Substitutions in a minibinder against a VapC45 PIN-like domain

A loop phenylalanine, set between a valine and a proline, marks the site considered here on the VapC45 PIN-like domain-containing protein from Actinomycetota. The binder is a 65-residue minibinder that faces this site with two helices. All structures and binding outcomes described here are computed, and none is measured.

Target sequence, possibly one domain of the protein: MIFVDASVPRSVAAEIKKARSKTVWIGDVFPLDTKDTVWLAEAGRQGWLVITRDKKIRKRPGERRVITESGAGCFVLVYREDLKKSEIAEMILSFLEEMESLFERTPRPFIYTVTKNGDFKQYRL

Starting binder sequence: NELLERMDRLYRDFRERAYRYYDRVREQAPALGEAIFDRILRAIASFFVDIYFVLEDLREAVERQ

Folding the sequences together gives this model.
């Protein structure tokens, strides 16, 4: 199951769902104002492949602890430009196979950053 | 399907009420502490996520008919 948080537009998650039927956007399963610690805990319990733009989840102590305790696997999109929704979707779809491969091969918990160029870097937890 | 749409509205209404009730209790009884409230909130979230996927499985089954 691919999980897309609120930092990524719902229409982008809908495009991903066309390629992978087991995809949900945060607003489908949680209230939109749900704290990161709550949905991260569920993502770890369920074994979801998390896609987010929220770079700060790597640094906030509560979120780091929940990722570690729940066994979450997260991919953080790192880009500086104001990308259109279609460009965000294209970026994710271009690297989705690599995300899935890394999700299967990498012991959880993990955080990877992903750039527009397809550079994956594992963040040390 | 009208039945599936009614179930979806009921699910969303019930979920919204549960989270609002949680917020009211947390505001009125903060002495229980953040750790206890976080555990309760996660339990509420897990409950509604599980129901969401049951309802999605039902929708898929009906749409194949």
């Amino acid at each position: 199951m691919i999980f897309v948080d609120a930092s990524v537009p719902r229409s982008v998650a809908a495009e991903i769902k066309k390629a992978r039927s087991k995809t949900v956007w945060i607003g489908d399963v949680f209230p939109l104002d749900t704290k990161d610690t709550v949905w991260l805990a569920e993502a770890g319990r369920q074994g979801w492949l998390v896609i987010t733009r929220d770079k700060k989840i790597r640094k906030r102590p509560g979120e780091r602890r929940v990722i570690t305790e729940s066994g979450a696997g997260c991919f953080v999109l790192v880009y500086r430009e104001d990308l259109k929704k279609s460009e965000i979707a294209e970026m994710i779809l271009s690297f989705l196979e690599e995300m899935e491969s890394l999700f299967e091969r990498t012991p959880r918990p993990f955080i990877y950053t992903v750039t527009k160029n397809g550079d994956f870097k594992q963040y040390r937890l | 399907n009208e039945l599936l749409e009614r179930m979806d509205r009921l699910y969303r209404d019930f979920r919204e009420r549960a989270y609002r009730y949680y917020d009211r209790v947390r505001e009125q009884a903060p002495a229980l502490g953040e750790a206890i409230f976080d555990r309760i909130l996660r339990a509420i979230a897990s409950f509604f996520v599980d129901i969401y996927f049951v309802l999605e499985d039902l929708r898929e089954a009906v749409e194949r008919q």

In the starting model, binder helix 1 brings R15 and Y19 to the target stretch from D28 to P31. Helix 2 lays L41, R42 and A45 against target V38, A41 and F30, respectively, while its V49, Y52 and F53 cover a largely nonpolar surface that includes target M1, V24, V29 and W48. Substitutions are always in the binder. Each variant is built on and compared with the working design, the best so far, which at first is the starting sequence.

1. R15E reverses the charge of a helix 1 arginine that hydrogen-bonds to the backbone of target D28 and V29 and rests on F30. The variant is predicted to bind far worse, and no reliable complex emerges. Glutamate cannot donate those hydrogen bonds, and it is probably repelled by the acidic target D28.

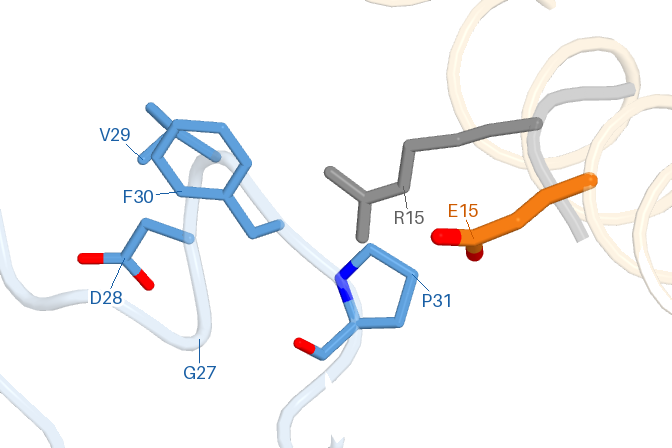
R15E overlaid on the earlier pose near target D28, V29 and F30, with the old side chain gray, the new one orange and target residues blue. Each close-up shows one of several predicted models, with close polar atoms joined by dashes; the discussion ignores those that don't recur across predictions.

2. V49E puts an acid in place of a helix 2 valine that touches target F30, E42 and W48. Predicted binding is far worse, with no dependable placement of the binder. The likely cost is burying a charge against aromatic rings and beside another glutamate.

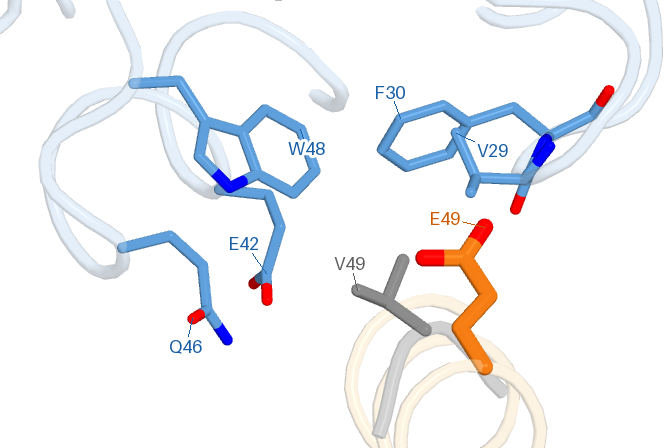
V49E overlaid on the earlier pose, with target F30, E42 and W48.

3. R15S/L41T/R42Y/V49F changes the backbone-bonding arginine, the residues lying on target V38 and A41, and the valine beside target W48. This combination is predicted to bind far worse. Its position on the target is unresolved, so lost hydrogen bonds at binder position 15 and crowding at 49 remain only plausible causes.

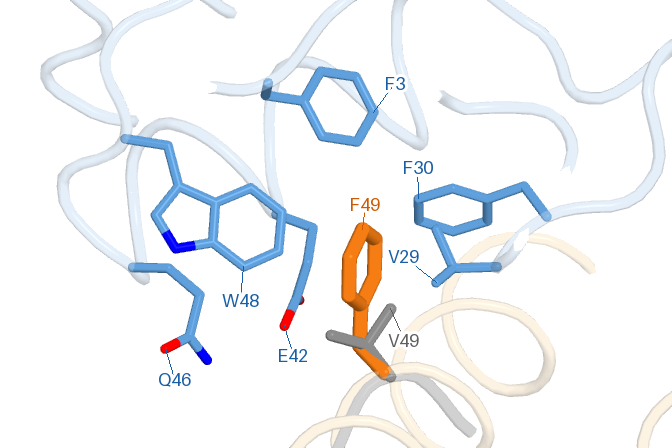
V49F among target V29, F30, E42 and W48.

4. Y19L exchanges the helix 1 tyrosine resting on target P31 for leucine. The result is predicted to bind far worse. Leucine still reaches the proline, but the binder shifts: R15 loses its hydrogen bond to target V29, and V49 leaves target F30 and E42. New links from binder Y11 to target D28 and from binder E34 to target K35 apparently do not compensate. The tyrosine may help set how both helices sit.

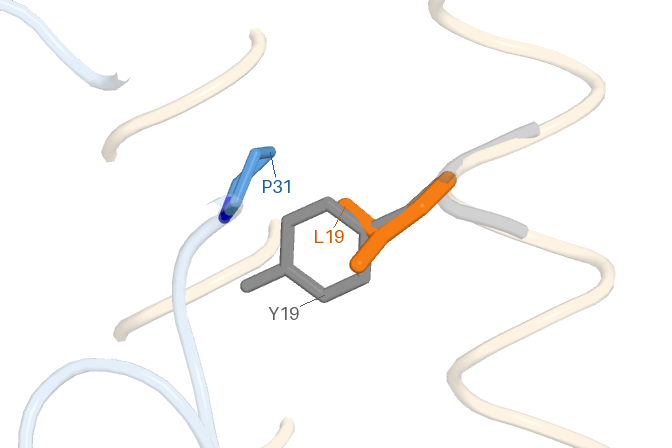
Y19L beside target P31, with the old binder overlaid on the new pose.

5. F53E replaces a helix 2 ring in contact with target M1, V24 and W48. Binding is predicted to be far worse, and the model finds no clear arrangement. A carboxylate probably gives up too much hydration to occupy this nonpolar patch.

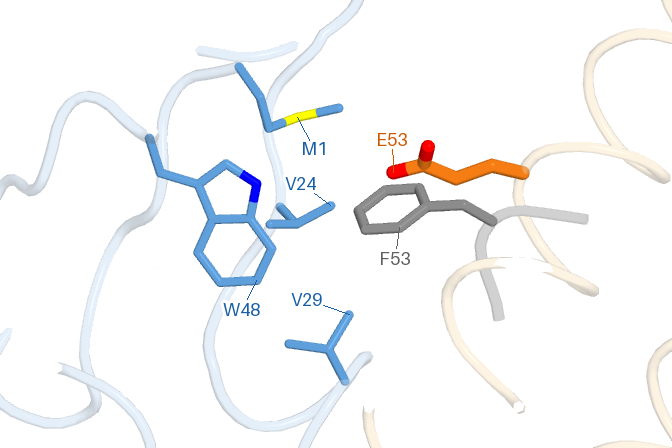
F53E overlaid on the earlier pose, with target M1, V24 and W48.

6. Y19K/E34R/L41Y/V49G alters the binder's contacts with target P31 (Y19), V38 (L41) and F30, E42 and W48 (V49), along with E34, which has no steady partner. The variant is predicted to bind far worse and cannot be placed with confidence. Removing both the ring at 19 and the side chain at 49 may strip away needed packing, though the effects are not separable.

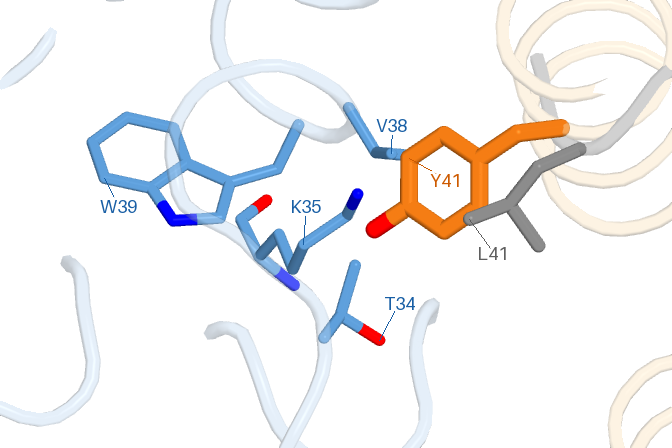
L41Y overlaid on the earlier pose, with target T34, K35, V38 and W39.

7. R15W puts an indole where arginine bonds to the backbone of target D28 and V29. It is predicted to bind worse. Tryptophan keeps the bond to target V29 and lies on F30 and P31, but the D28 bond goes. Binder Y11 and E16 gain contacts with the same loop, while binder A45 parts from target F30. Aromatic packing seems to replace only some of what the flexible, cationic donor supplies.

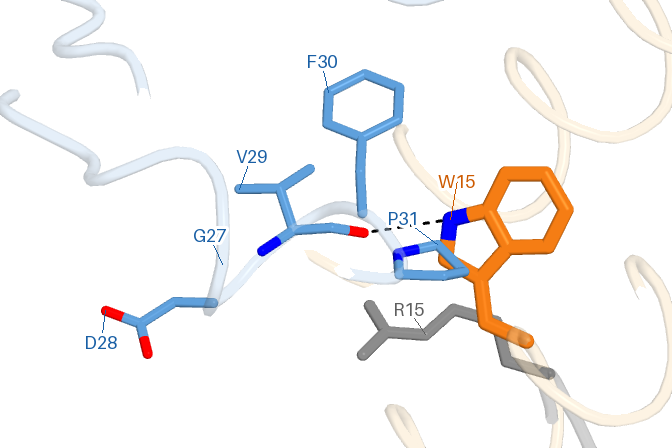
R15W beside the target stretch from G27 to P31.

8. Y19F/R42Q/A45T/V49I makes modest changes to residues touching target P31, A41, F30 and W48, respectively. Together they are predicted to bind far worse. No trustworthy complex is available to show which change is responsible.

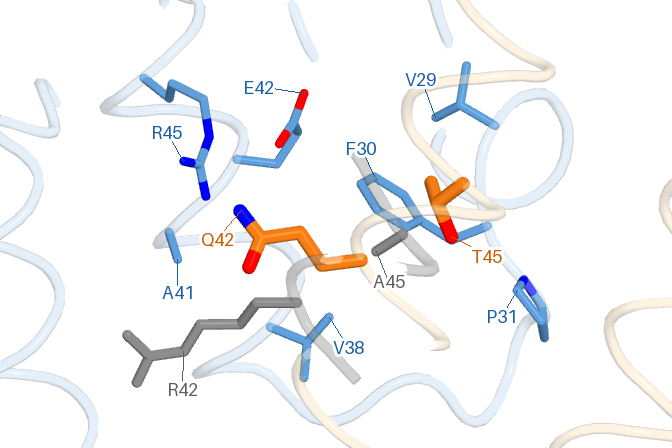
R42Q/A45T overlaid on the earlier pose, with target F30, V38, A41 and E42.

9. D38E/L41V/A45M/V49L runs along helix 2, where D38 grazes target K35, L41 meets target V38, and A45 and V49 both touch target F30. The prediction is for far worse binding, without a settled pose. One possibility is that methionine needs more room than the target phenylalanine leaves.

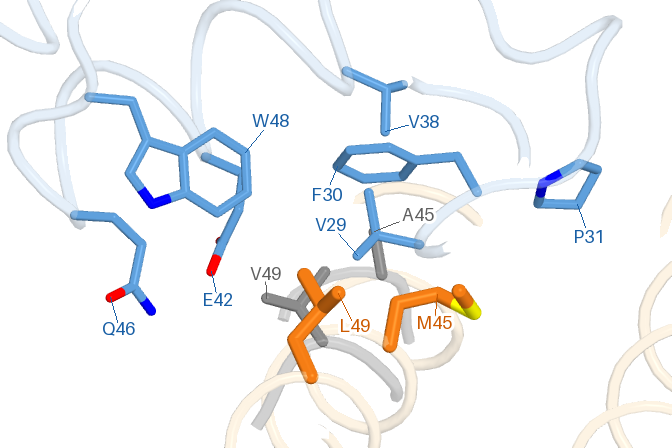
A45M/V49L overlaid on the earlier pose, with target F30, E42 and W48.

10. V49I adds one carbon to the valine that contacts target F30, E42 and W48. The variant is predicted to bind better and becomes the working design. The binder shifts, and I49 now meets target M1, V29 and W48. Binder Y11 gains a hydrogen bond to the target D28 backbone, and R15 trades its bond to target V29 for packing on D28 and V29. Binder S46 loses its bond to target E42, but binder D50 also moves clear of that like charge. A better nonpolar fit and less repulsion probably both contribute. The same substitution appears in variant 8, whose loss therefore seems to depend on the accompanying changes.

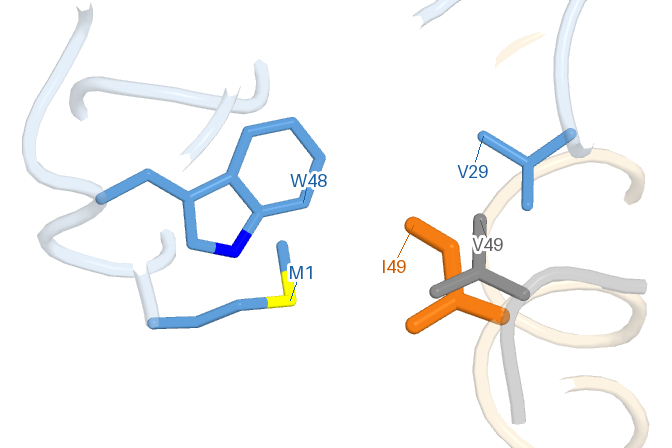
V49I with target M1, V29 and W48, the old binder overlaid on the new pose.

11. R42Q neutralizes an arginine that, in the new working design, lies along target V38, A41 and E42 and forms a salt bridge with the last. It is predicted to bind far worse, and no convincing pose remains. With the rest of this sequence unchanged, the arginine's charge or reach appears to help hold helix 2 in place.

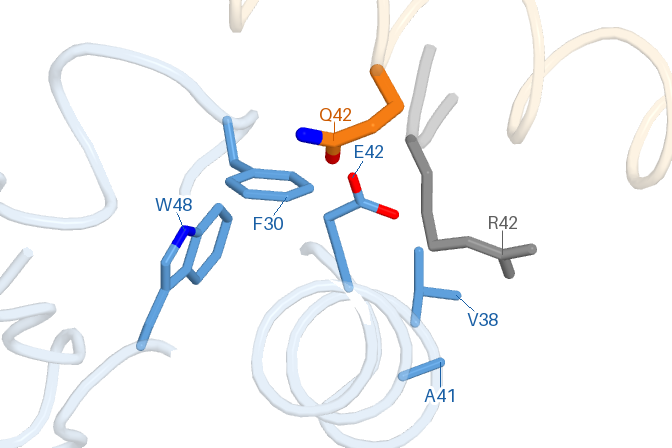
R42Q overlaid on the earlier pose, with target V38, A41 and E42.

12. Y19W enlarges the ring that now hydrogen-bonds to the target V29 backbone and covers V29, F30 and P31. Predicted binding is far worse. Tryptophan keeps the hydrogen bond and touches target F30 and P31, but no longer packs against V29. Binder E34 and D38 lose their salt bridges to target K35, and D38 also leaves target V38. The larger ring may disturb the seating of the neighboring helix.

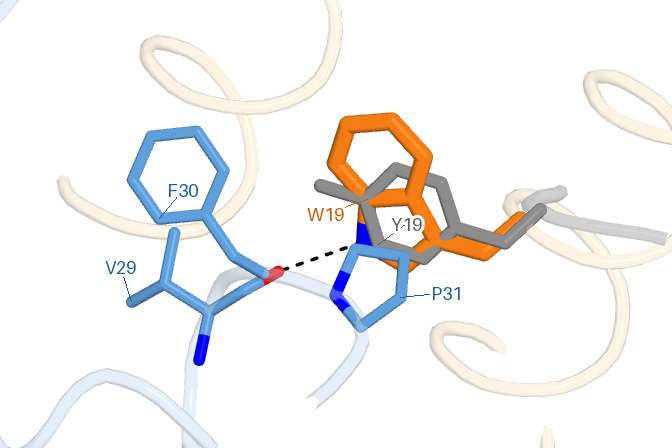
Y19W against target V29, F30 and P31.

13. Y19D/F48L/F53Y/E56D changes the tyrosine on the target loop, F48 at the edge of target V29, F53 on target M1, K22, T23 and V24, and E56, which pairs with target K17. The variant is predicted to bind far worse, with its placement uncertain. Aspartate seems a poor substitute for a ring covering the loop, but its share of the loss is unknown.

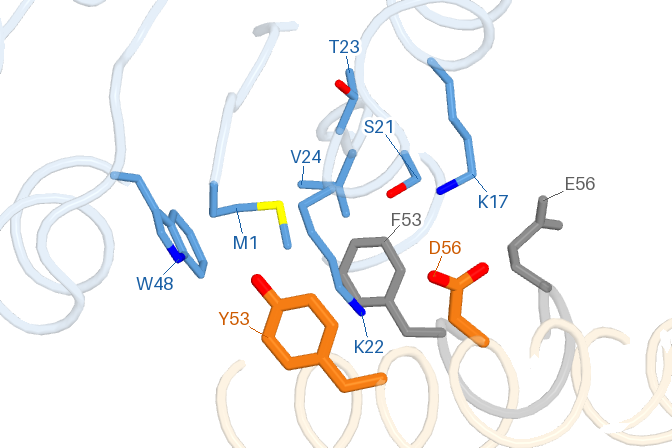
F53Y/E56D near target M1, K17, K22, T23 and V24.

14. Y19A/E34L/L41F/A45K affects the same tyrosine, a salt bridge to target K35, the leucine on target P31 and V38, and the alanine facing target F30. Far worse binding is predicted, and no well-defined complex forms in the model. Uncovering the loop while pressing a lysine toward its phenylalanine could account for this.

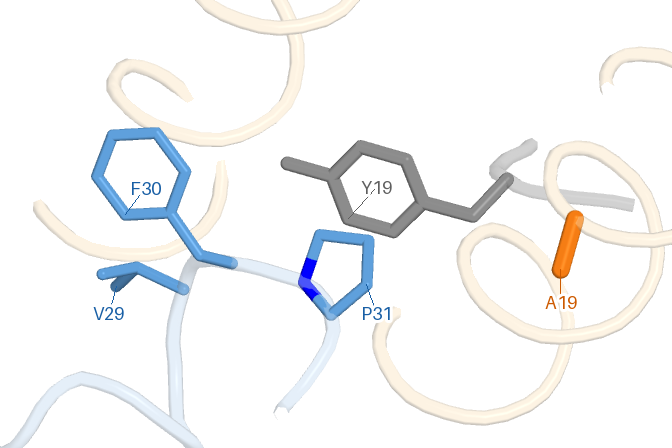
Y19A overlaid on the earlier pose, with target V29, F30 and P31.

15. A45L enlarges the helix 2 alanine whose methyl group touches target F30. This single change is predicted to bind far worse, leaving no reliable pose. Since leucine is also nonpolar, size is the likely problem: the helix seems to pass too close to the ring to admit it.

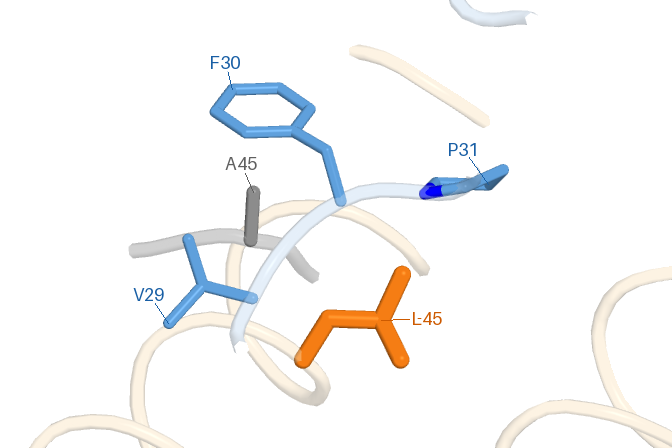
A45L overlaid on the earlier pose, with target V29, F30 and P31.

16. D38E/A45P/Y52R/E56T replaces the acids paired with target K35 and K17, the alanine on target F30, and a tyrosine spanning target V24, D28 and V29. The variant is predicted to bind far worse and has no credible bound position. Proline may distort helix 2, and losing the aromatic surface at 52 may add to the cost.

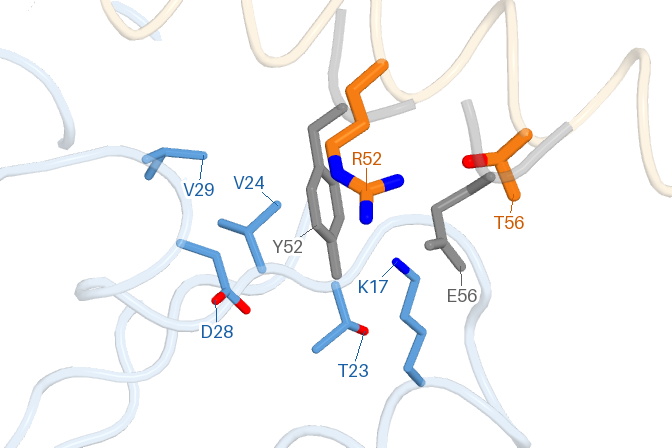
Y52R/E56T near target K17, V24, D28 and V29.

17. D38N/R42S/F53I/E56L removes the charges paired with target K35, E42 and K17, as well as the ring on target M1 and K22 to V24. It is predicted to bind worse. Binder N38 still touches target V38 and L56 still touches target K17, but S42 only brushes target E42, and I53 retains just target M1. Binder Y52 gains a hydrogen bond to target D28. Lost ion pairs and thinner packing probably explain the decline, although a pose survives without them.

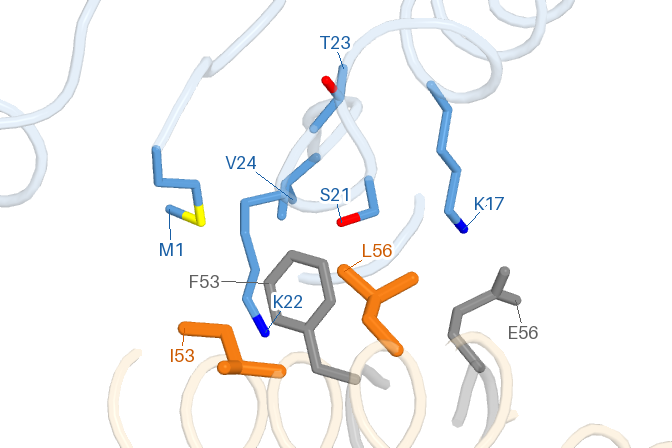
F53I/E56L near target M1, K17, K22, T23 and V24.

18. Y19N/E34V/A45M/E56G changes the residues lying on target V29 to P31 (Y19) and F30 (A45), plus the glutamates paired with target K35 and K17. Binding is predicted to be far worse, and the geometry is unresolved. The result is consistent with the single substitutions that suggest a need for tyrosine at 19 and little room at 45.

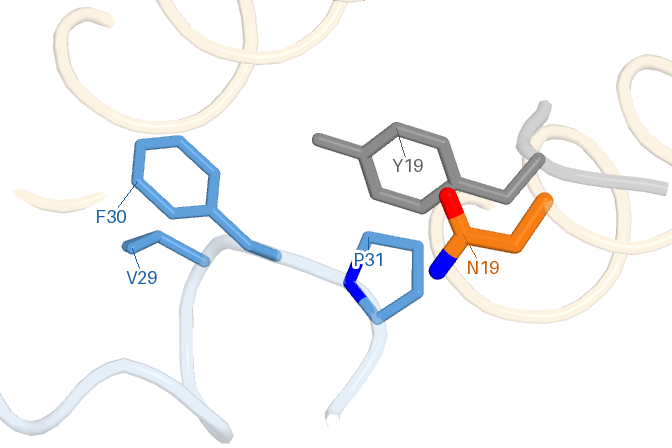
Y19N beside target V29, F30 and P31.

19. R15K/R42Q/A45G/E63L replaces the arginine on target D28 and V29, the arginine paired with target E42, the alanine on target F30, and a glutamate with no steady contact. The variant is predicted to bind better and becomes the working design. K15 hydrogen-bonds to the target G27 backbone and still lies on D28 and V29. Q42 bonds to the target V38 backbone and packs against V38 and E42, G45 skims target V29 and F30, and L63 finds no lasting partner. Binder S46 regains its bond to target E42, and F48 settles on target V29. Against this, binder F53 leaves target V24, E56 loses its salt bridge to target K17, and R39 nears the like charge of target R45. Because R42Q alone is strongly unfavorable in variant 11, its effect evidently depends on context. Glycine may let the helix approach closely enough for glutamine to reach the backbone, but no variant isolates that effect.

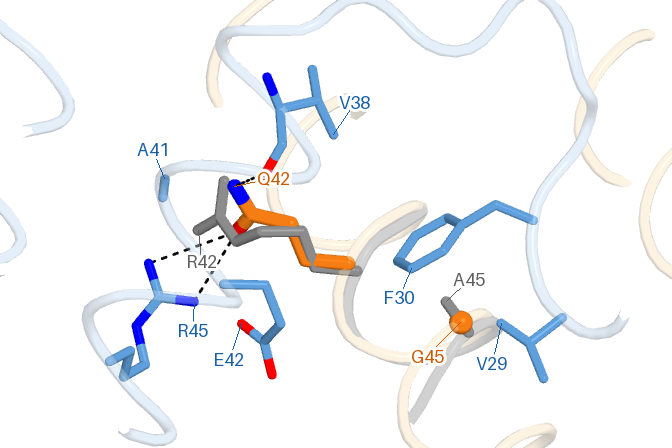
R42Q/A45G among target V29, F30, V38, E42 and R45.

The best design overall is variant 19, which carries R15K/R42Q/A45G/V49I/E63L relative to the start. It is predicted to bind far better than the starting design, and its interface is modelled with confidence.

Final binder sequence: NELLERMDRLYRDFKERAYRYYDRVREQAPALGEAIFDRILQAIGSFFIDIYFVLEDLREAVLRQ

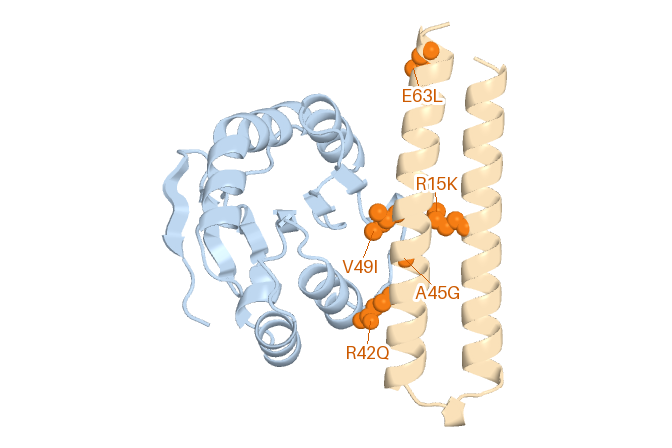
The whole final complex, with the target pale blue, the binder pale orange and side chains that differ from the start as orange spheres.

The predictions favor a binder that covers the target stretch from G27 to P31 and offers hydrogen bonds to its backbone. On helix 1, this means tyrosine at 11, a long cationic donor such as lysine or arginine at 15, and tyrosine at 19, where neither leucine nor tryptophan serves. On helix 2, position 45 is best kept to alanine or glycine opposite target F30. Isoleucine at 49 suits target M1, V29 and W48, flanked in the final model by aromatic residues at binder positions 48, 52 and 53.

Around this core, the favored design pairs acids at 34 and 38 with target K35, rests L41 on target V38, and meets target E42 with R39, Q42 and S46. Glutamine at 42 is favored only in the company of R15K/A45G/E63L, and arginine is otherwise the safer choice. The predictions argue against acids at binder positions 15, 49 and 53, against bulk at 45, and against assuming that a substitution behaves the same alone and in combination.